# Mutating a minibinder against glycine cleavage system H protein

The target was glycine cleavage system H protein, the lipoyl carrier that shuttles intermediates during glycine breakdown. The site covered several strands, nearby loops and a short helix, mixing hydrophobic and charged side chains.

Target sequence: MTVKYTPDHEWIELTGDDDIATVGITQHAQDALGDVVFVDLPAVGATLEQKAIAGVVESVKAAADLYAPVSGSVIDVNEALRADPSLANSDPLGQGWFFKIKLSDRAQFDALLDGPAYEQLVQNS

Starting binder, 76 residues: DSIVLKEFIEIAKILYNVLELNPDDEESKREFEEARRETRERIRKGEFNREFQIEMIRKMREIIFKSLERLARRRR

Co-folded model of the target and the binder:
């Protein structure tokens, strides 16, 4: 189980050996956004390129794009989050996950920020 | 005003759930998508204020009411 991060404040967690990863927003992202009112999630079955827009997070402060951390195919989306966008605020690292993606290029995942590198990036902001 | 914002969020959640109960109600789905698009535009302009929130609460309540009416008729 490995967690990586993007400079755009997304987290991605790879569990097991099946190249299926879960994507969400970090605690820093949800704190900066404020109350989330709507989310747009990608379509199940969509193919995403790394850094393509996968969705939108609409908060009281901003409408922020959610970027795909890696290339792959969307295999699941969080319907509970669609129904209750405040999960992105209350449990961004758990129940507030956004979508699951089957990786097409493992090297992209390996090149993402680890925890210490992400913490350094947040502290230097 | 945080009370109005909480009501906006709650009404939006109710509307989403009502549309899940009535998946064939394309008119209400279109209206909800329009409400979301308008909200996104207001947020991006810094115009997601109390007055807009109140206006949109009323609009979403109308969509809920119409969708529930259609669902009740189709239950037969």
């Amino acid at each position: 189980m490995t967690v990586k991060y993007t400079p755009d404040h997304e987290w991605i967690e790879l569990t097991g050996d099946d190249d299926i990863a879960t994507v969400g927003i970090t605690q820093h992202a949800q704190d900066a956004l404020g109350d989330v009112v709507f989310v747009d999630l990608p379509a199940v079955g969509a193919t995403l390129e790394q850094k393509a827009i996968a969705g939108v997070v609409e908060s009281v402060k901003a409408a922020a794009d959610l970027y795909a951390p890696v290339s792959g195919s969307v295999i699941d989306v969080n319907e509970a989050l669609r129904a209750d966008p405040s999960l992105a605020n209350s449990d961004p690292l758990g129940q507030g996950w956004f979508f699951k993606i089957k990786l097409s290029d493992r090297a992209q995942f390996d090149a993402l920020l680890d925890g210490p590198a992400y913490e350094q990036l947040v502290q230097n902001s | 005003d945080s009370i109005v914002l909480k009501e906006f969020i709650e009404i939006a959640k109710i509307l989403y759930n009502v549309l899940e109960l009535n998946p064939d109600d394309e008119e209400s789905k279109r209206e909800f998508e329009e409400a979301r698009r308008e909200t996104r535009e207001r947020i991006r302009k810094g115009e997601f204020n109390r007055e807009f929130q109140i206006e949109m609460i009323r609009k979403m309540r109308e969509i809920i009411f119409k969708s529930l009416e259609r669902l009740a008729r189709r239950r037969r």

Nothing here was made or tested in a lab; all structures and binding effects were predicted. Every mutation was in the binder, and each mutant was built on and compared with the current lead, the best design up to that point.

## F8E

Binder F8, in helix 1, lay against target V37 and F38. After F8E, the binder was predicted to bind more loosely. No reliable pose emerged, probably because a carboxylate suited this greasy patch poorly.

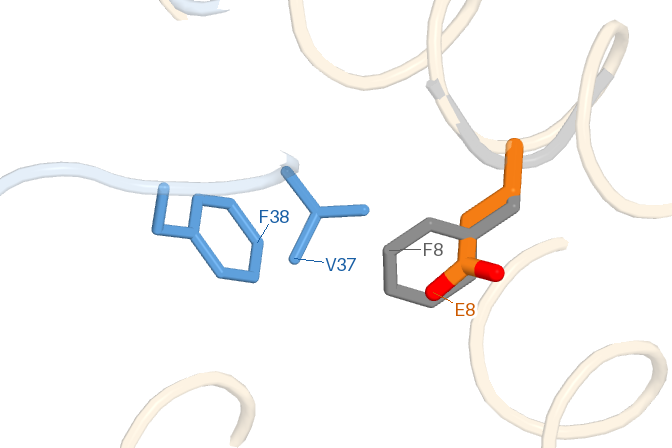
F8E overlaid on the earlier pose near target V37 and F38, with the old side chain gray, the new one orange and target residues blue. Dashes in these pictures mark polar contacts in a single prediction; the text counts only contacts that most of the models share.

## A12N/R44K

A12 in helix 1 touched target F38, and R44 in helix 2 touched target A63. Placed in the current lead, A12N/R44K shifted predicted binding unfavorably. The pose was uncertain. Asparagine may have been too large and polar beside F38, though R44K could have contributed.

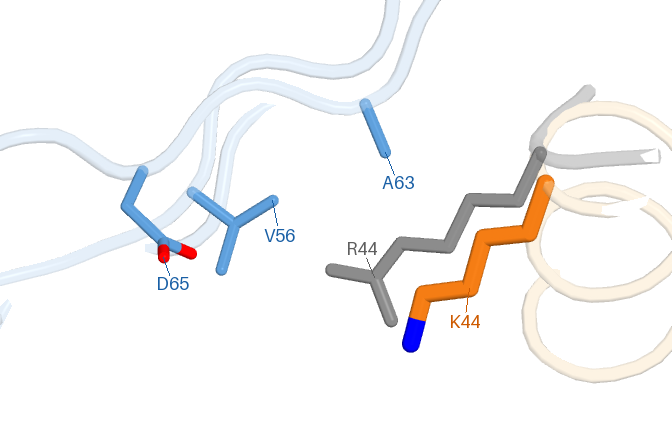
R44K near target V56, A63 and D65.

## R40Y/I43K

In helix 2, R40 formed salt bridges with target D40 and E58, while I43 rested on target S59 and A62. The R40Y/I43K mutant showed greatly reduced predicted binding and had no dependable pose. Losing the bridges or putting a charge at a packing position could have been responsible.

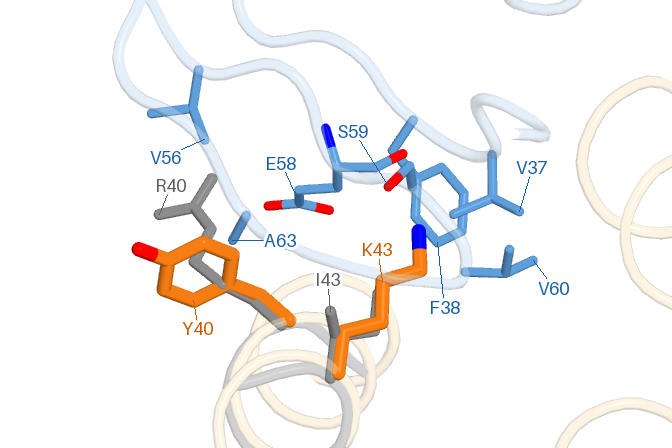
R40Y/I43K overlaid on the earlier pose near target E58, S59 and A63.

## L5H

L5, early in helix 1, sat against target D35 and V60. The L5H mutant lost much of its predicted affinity. It could not be placed reliably, suggesting that a flat, polar ring was a poor substitute for leucine's shape and hydrophobicity.

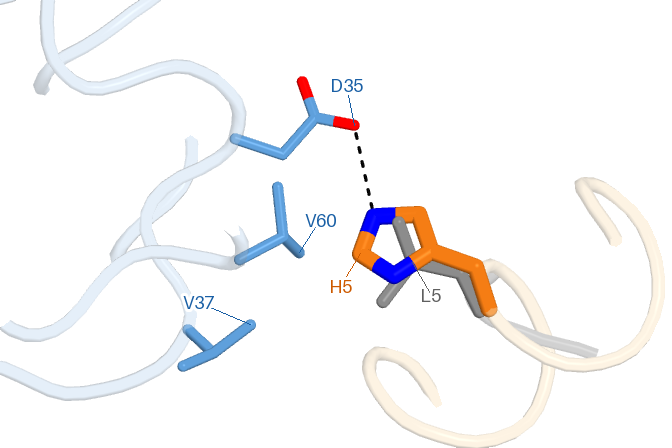
L5H near target D35, V37 and V60.

## F8L/F48R

F8 covered target V37 and F38, and the binder's loop residue F48 touched target V60. For F8L/F48R, predicted affinity fell sharply. With no trustworthy pose, I could only suspect reduced coverage at position 8, a charge beside V60, or both.

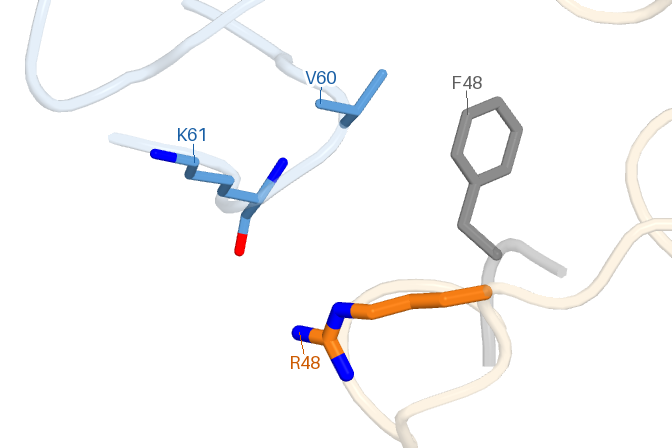
F48R overlaid on the earlier pose near target V60 and K61.

## I9V/K13F

In helix 1, I9 touched target V37, and K13 lay against target D84 in a salt bridge. I9V/K13F was predicted to be a far worse binder than the current lead. Its placement was unresolved; losing the charge pair seemed plausible as a cause, but position 9 had also shrunk.

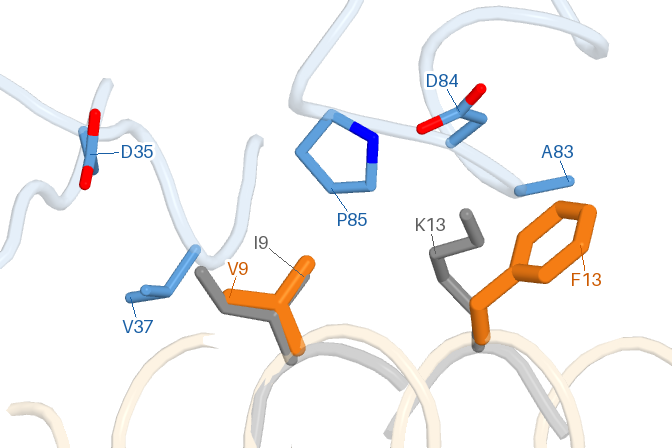
I9V/K13F near target V37, A83 and D84.

## L5R/R44M

L5 contacted target D35 and V60, and R44 contacted target A63. After L5R/R44M, the modelled binder bound much more loosely and lacked a convincing pose. Arginine might have paired with D35, but any such benefit apparently failed to offset losing L5 and R44.

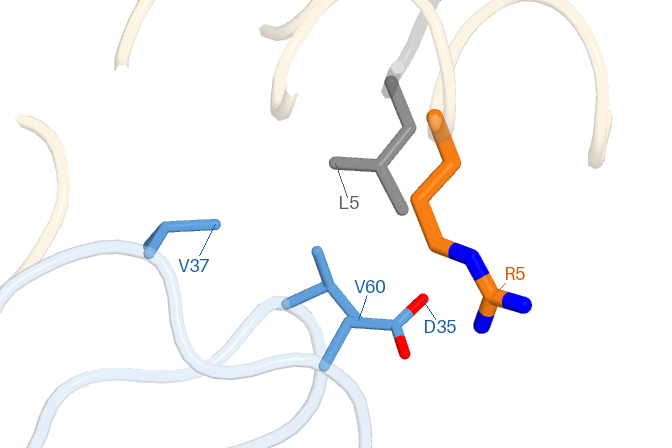
L5R near target D35, V37 and V60.

## Y16N/R40L

Y16 in helix 1 hydrogen-bonded to target E79 and leaned on target R82 and A83; R40 bridged to target D40 and E58. Together, Y16N/R40L shifted predicted binding very unfavorably. No clear pose resulted. Asparagine probably lacked tyrosine's reach, and leucine could not form salt bridges.

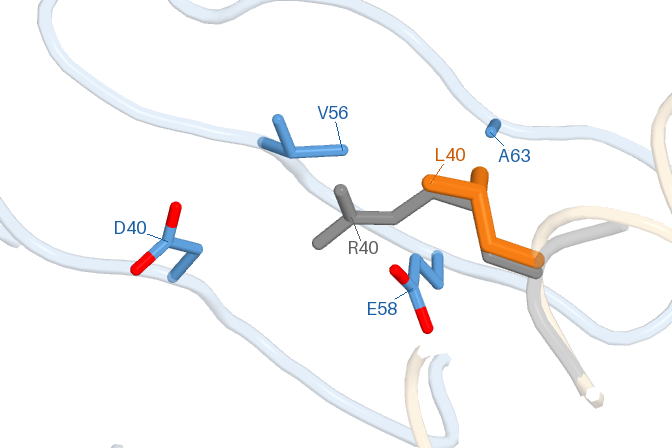
R40L near target D40, E58 and A63.

## S2K/F32Y

S2 in helix 1 had no stable target contact, while F32 in helix 2 touched target F38. The S2K/F32Y mutant showed improved predicted binding and became the current lead. K2 formed a salt bridge with target D35, Y32 still met F38, and binder R36 gained a bridge to target E58. The added charge pairs probably helped, although neither mutation was tried alone.

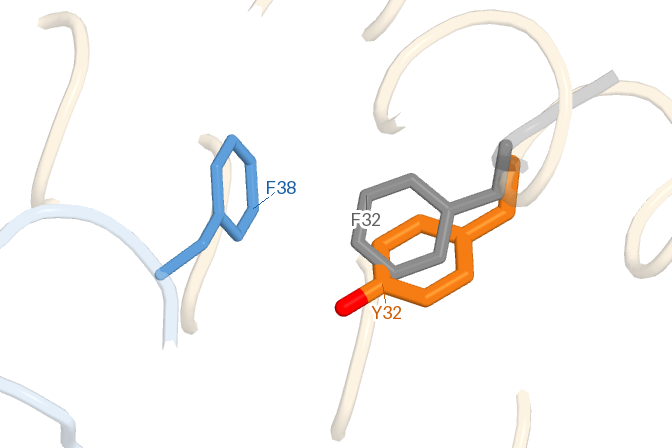
F32Y beside target F38.

## I9Q

I9 made a hydrophobic contact with target V37. The I9Q mutant gained substantial predicted affinity and was carried forward. Q9 hydrogen-bonded to the backbone of target V36. Glutamine's amide likely satisfied a main-chain polar group, which isoleucine could not do even while sitting comfortably beside a valine.

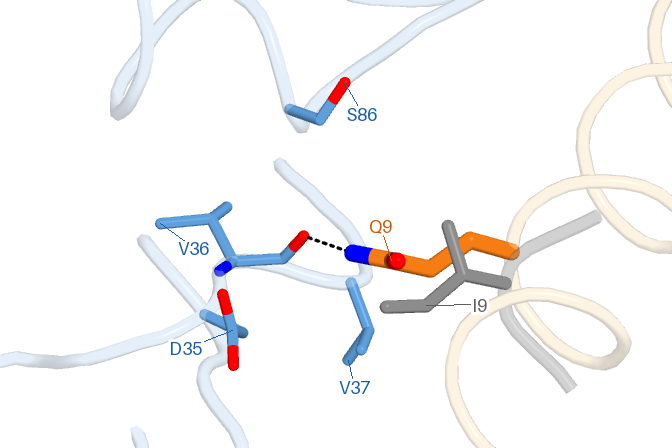
I9Q near target D35, V36 and V37.

## L5Y/F8L

L5 touched target D35 and V60, next to F8 on target V37 and F38. For L5Y/F8L, computed affinity dropped steeply, leaving the pose in doubt. Enlarging one side chain while shrinking its neighbor may have spoiled the fit, even with largely hydrophobic replacements.

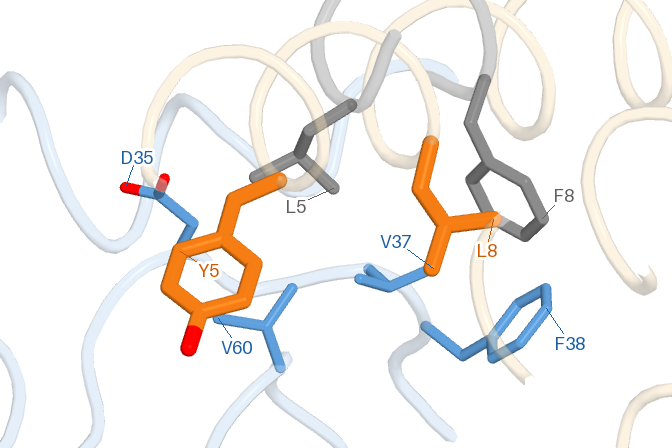
L5Y/F8L near target V37, F38 and V60.

## Y32R/F48L

By now Y32 only grazed target F38, while F48 contacted target V37 and V60. Y32R/F48L was predicted to bind far worse than the current lead. No credible pose was found. Given Y32's marginal contact, losing the F48 ring was my likelier, unproven explanation.

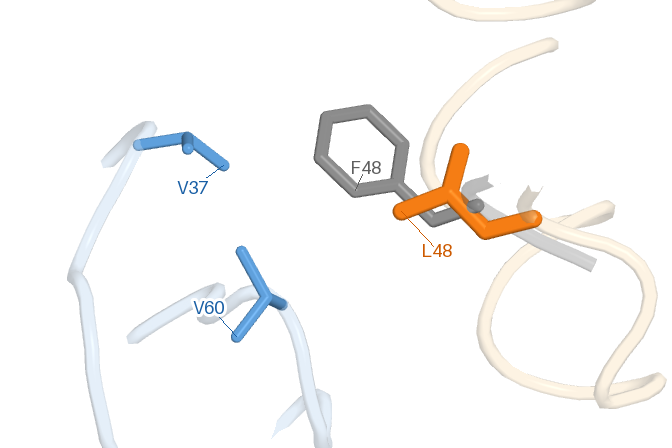
F48L overlaid on the earlier pose near target V37 and V60.

## Y32W/R36N

Y32 skimmed target F38; R36, one turn along helix 2, lay against F38 and bridged to target D40 and E58. After Y32W/R36N, binding was expected to be much looser. The complex was poorly defined. Short, neutral asparagine probably could not cover arginine's two jobs, and tryptophan may have added crowding.

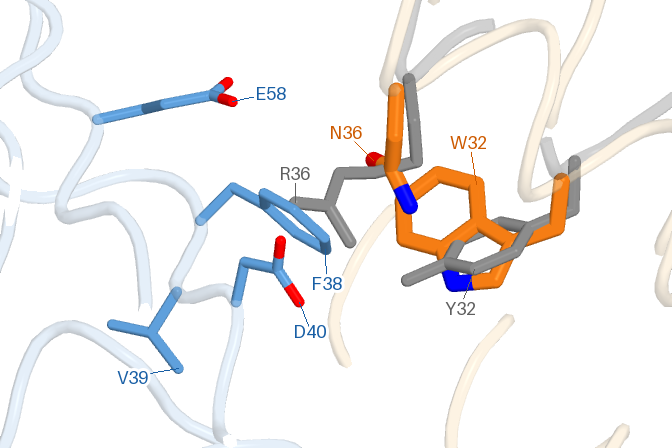
Y32W/R36N near target F38, D40 and E58.

## R36H/I43F

R36 engaged target F38, D40 and E58, and I43 nestled against target E58, S59 and A62. In the current lead, R36H/I43F shifted modelled binding strongly for the worse, with no settled pose. Histidine is shorter than arginine and mostly neutral, and phenylalanine may have overfilled isoleucine's space.

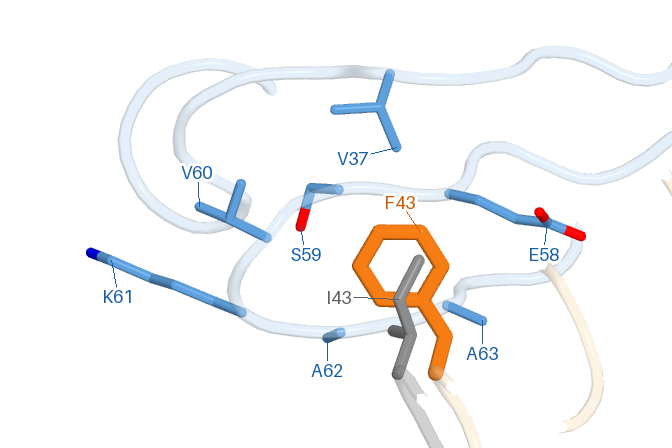
I43F near target E58, S59 and A62.

## E20V/R40Y

E20 in helix 1 had no lasting target contact; R40 bridged to target D40 and E58 and touched target V56. The E20V/R40Y mutant showed improved predicted binding and became the current lead. Y40 lay against target E58 and A63, binder R44 lost its A63 contact, and V20 stayed unengaged. Ring packing may have compensated for the lost bridges, though E20V could have helped indirectly. Tyrosine's acceptance here cast suspicion on I43K in the earlier pairing.

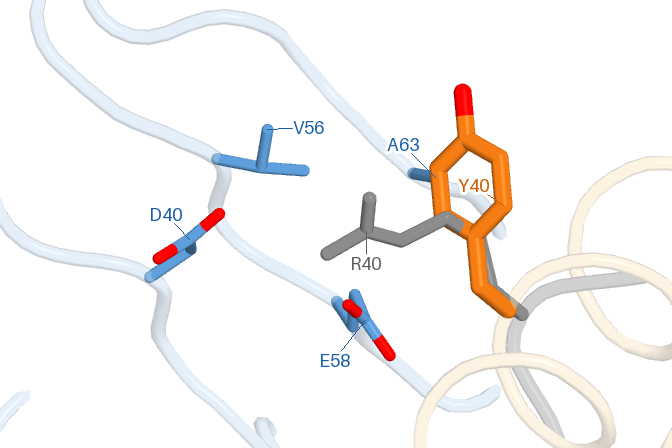
R40Y near target D40, E58 and A63.

## K13F

K13 still touched target D84 and formed a salt bridge with it. The K13F mutant suffered a large loss of predicted affinity and could not be positioned with confidence. This time the mutation stood alone, supporting the idea that D84 needed a positive partner.

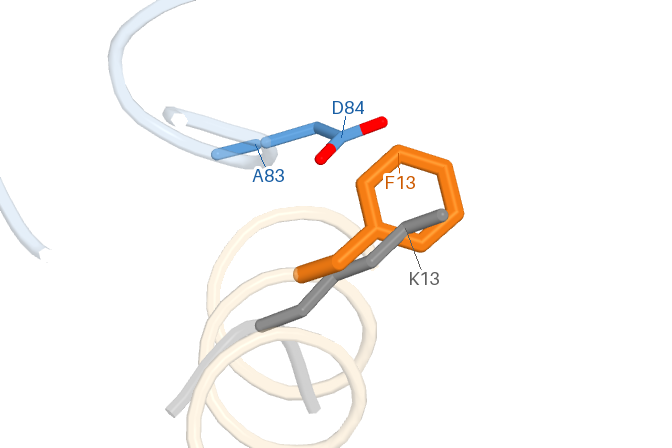
K13F near target A83 and D84.

## K2F/F48Y

K2 paired with target D35, and F48 rested on target V37 and V60. For K2F/F48Y, predicted affinity fell a long way. The pose was unreliable; the missing salt bridge or a hydroxyl beside the valines could have explained the drop.

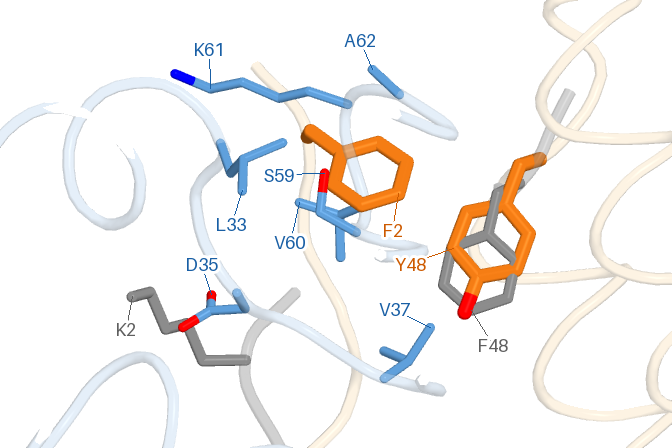
K2F/F48Y overlaid on the earlier pose near target D35, V37 and V60.

## L5A/Y16D

L5 touched target D35 and V60, while Y16 engaged target E79, R82 and A83. L5A/Y16D was predicted to be a much poorer binder than the current lead. The pose shifted: D16 formed a salt bridge with target R82, but A5 held no stable contact. Binder K2 lost its bridge to D35, and binder I43 left target E58 and S59. One new charge pair apparently could not repay those losses.

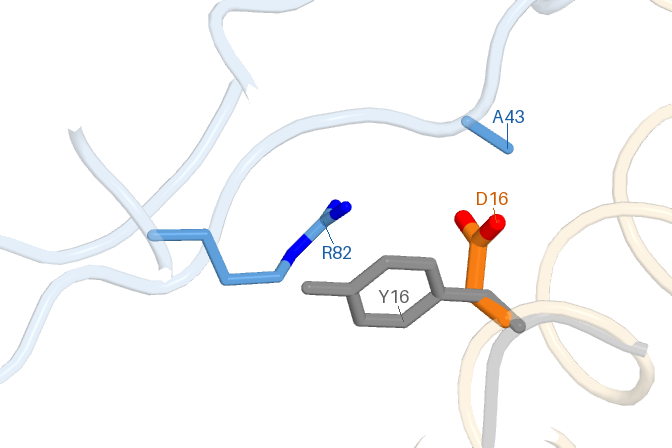
Y16D near target A43 and R82, with the old binder overlaid on the new pose.

## Y16L

Y16 hydrogen-bonded to target E79 and lay along target R82 and A83. After Y16L, the binder was predicted to bind far more loosely. No firm pose appeared. Hydrophobicity alone seemed insufficient, suggesting that tyrosine's ring, hydroxyl or both mattered.

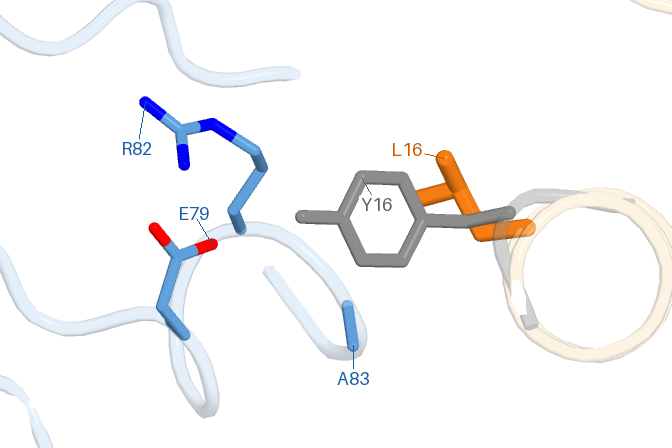
Y16L near target E79, R82 and A83.

## The final design

The best design carried S2K/I9Q/E20V/F32Y/R40Y. It was predicted to bind far better than the start, with a confidently modelled interface.

Final sequence: DKIVLKEFQEIAKILYNVLVLNPDDEESKREYEEARRETYERIRKGEFNREFQIEMIRKMREIIFKSLERLARRRR

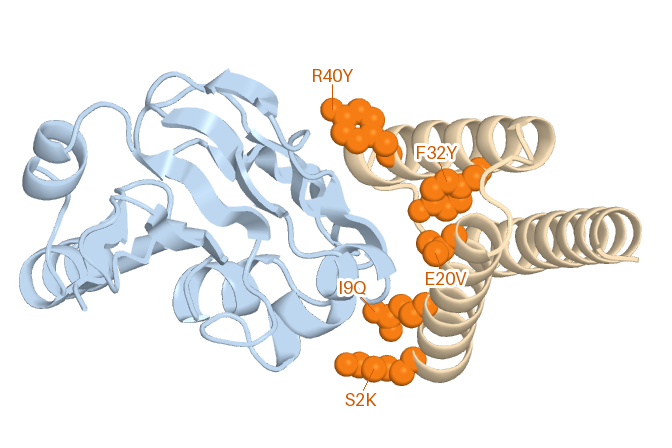
The final complex, with the target pale blue, the binder pale orange and the side chains that differ from the start as orange spheres.

## What this target wants

The predictions favored a hydrophobic center over target V37, F38 and V60, supplied by binder L5, F8, A12, T39 and F48, with I43 and Y40 extending the packing toward target E58 and A63. Around it, they favored long, positive side chains: K2 for target D35, K13 for target D84, and R36 for target E58, with R36 also contacting target F38 and the V39 backbone. Binder Q9 offered an amide to the target V36 backbone, and Y16 offered a hydroxyl to target E79 and a ring to target R82 and A83.

They disfavored polar or charged groups at binder positions 5 and 8, phenylalanine at 13, and smaller side chains at 16. Replacing A12, R36, I43 or F48 also looked risky, though that evidence came only from double mutants. The clearest predicted gain came from giving a target backbone group a hydrogen-bond partner while leaving the hydrophobic center in place.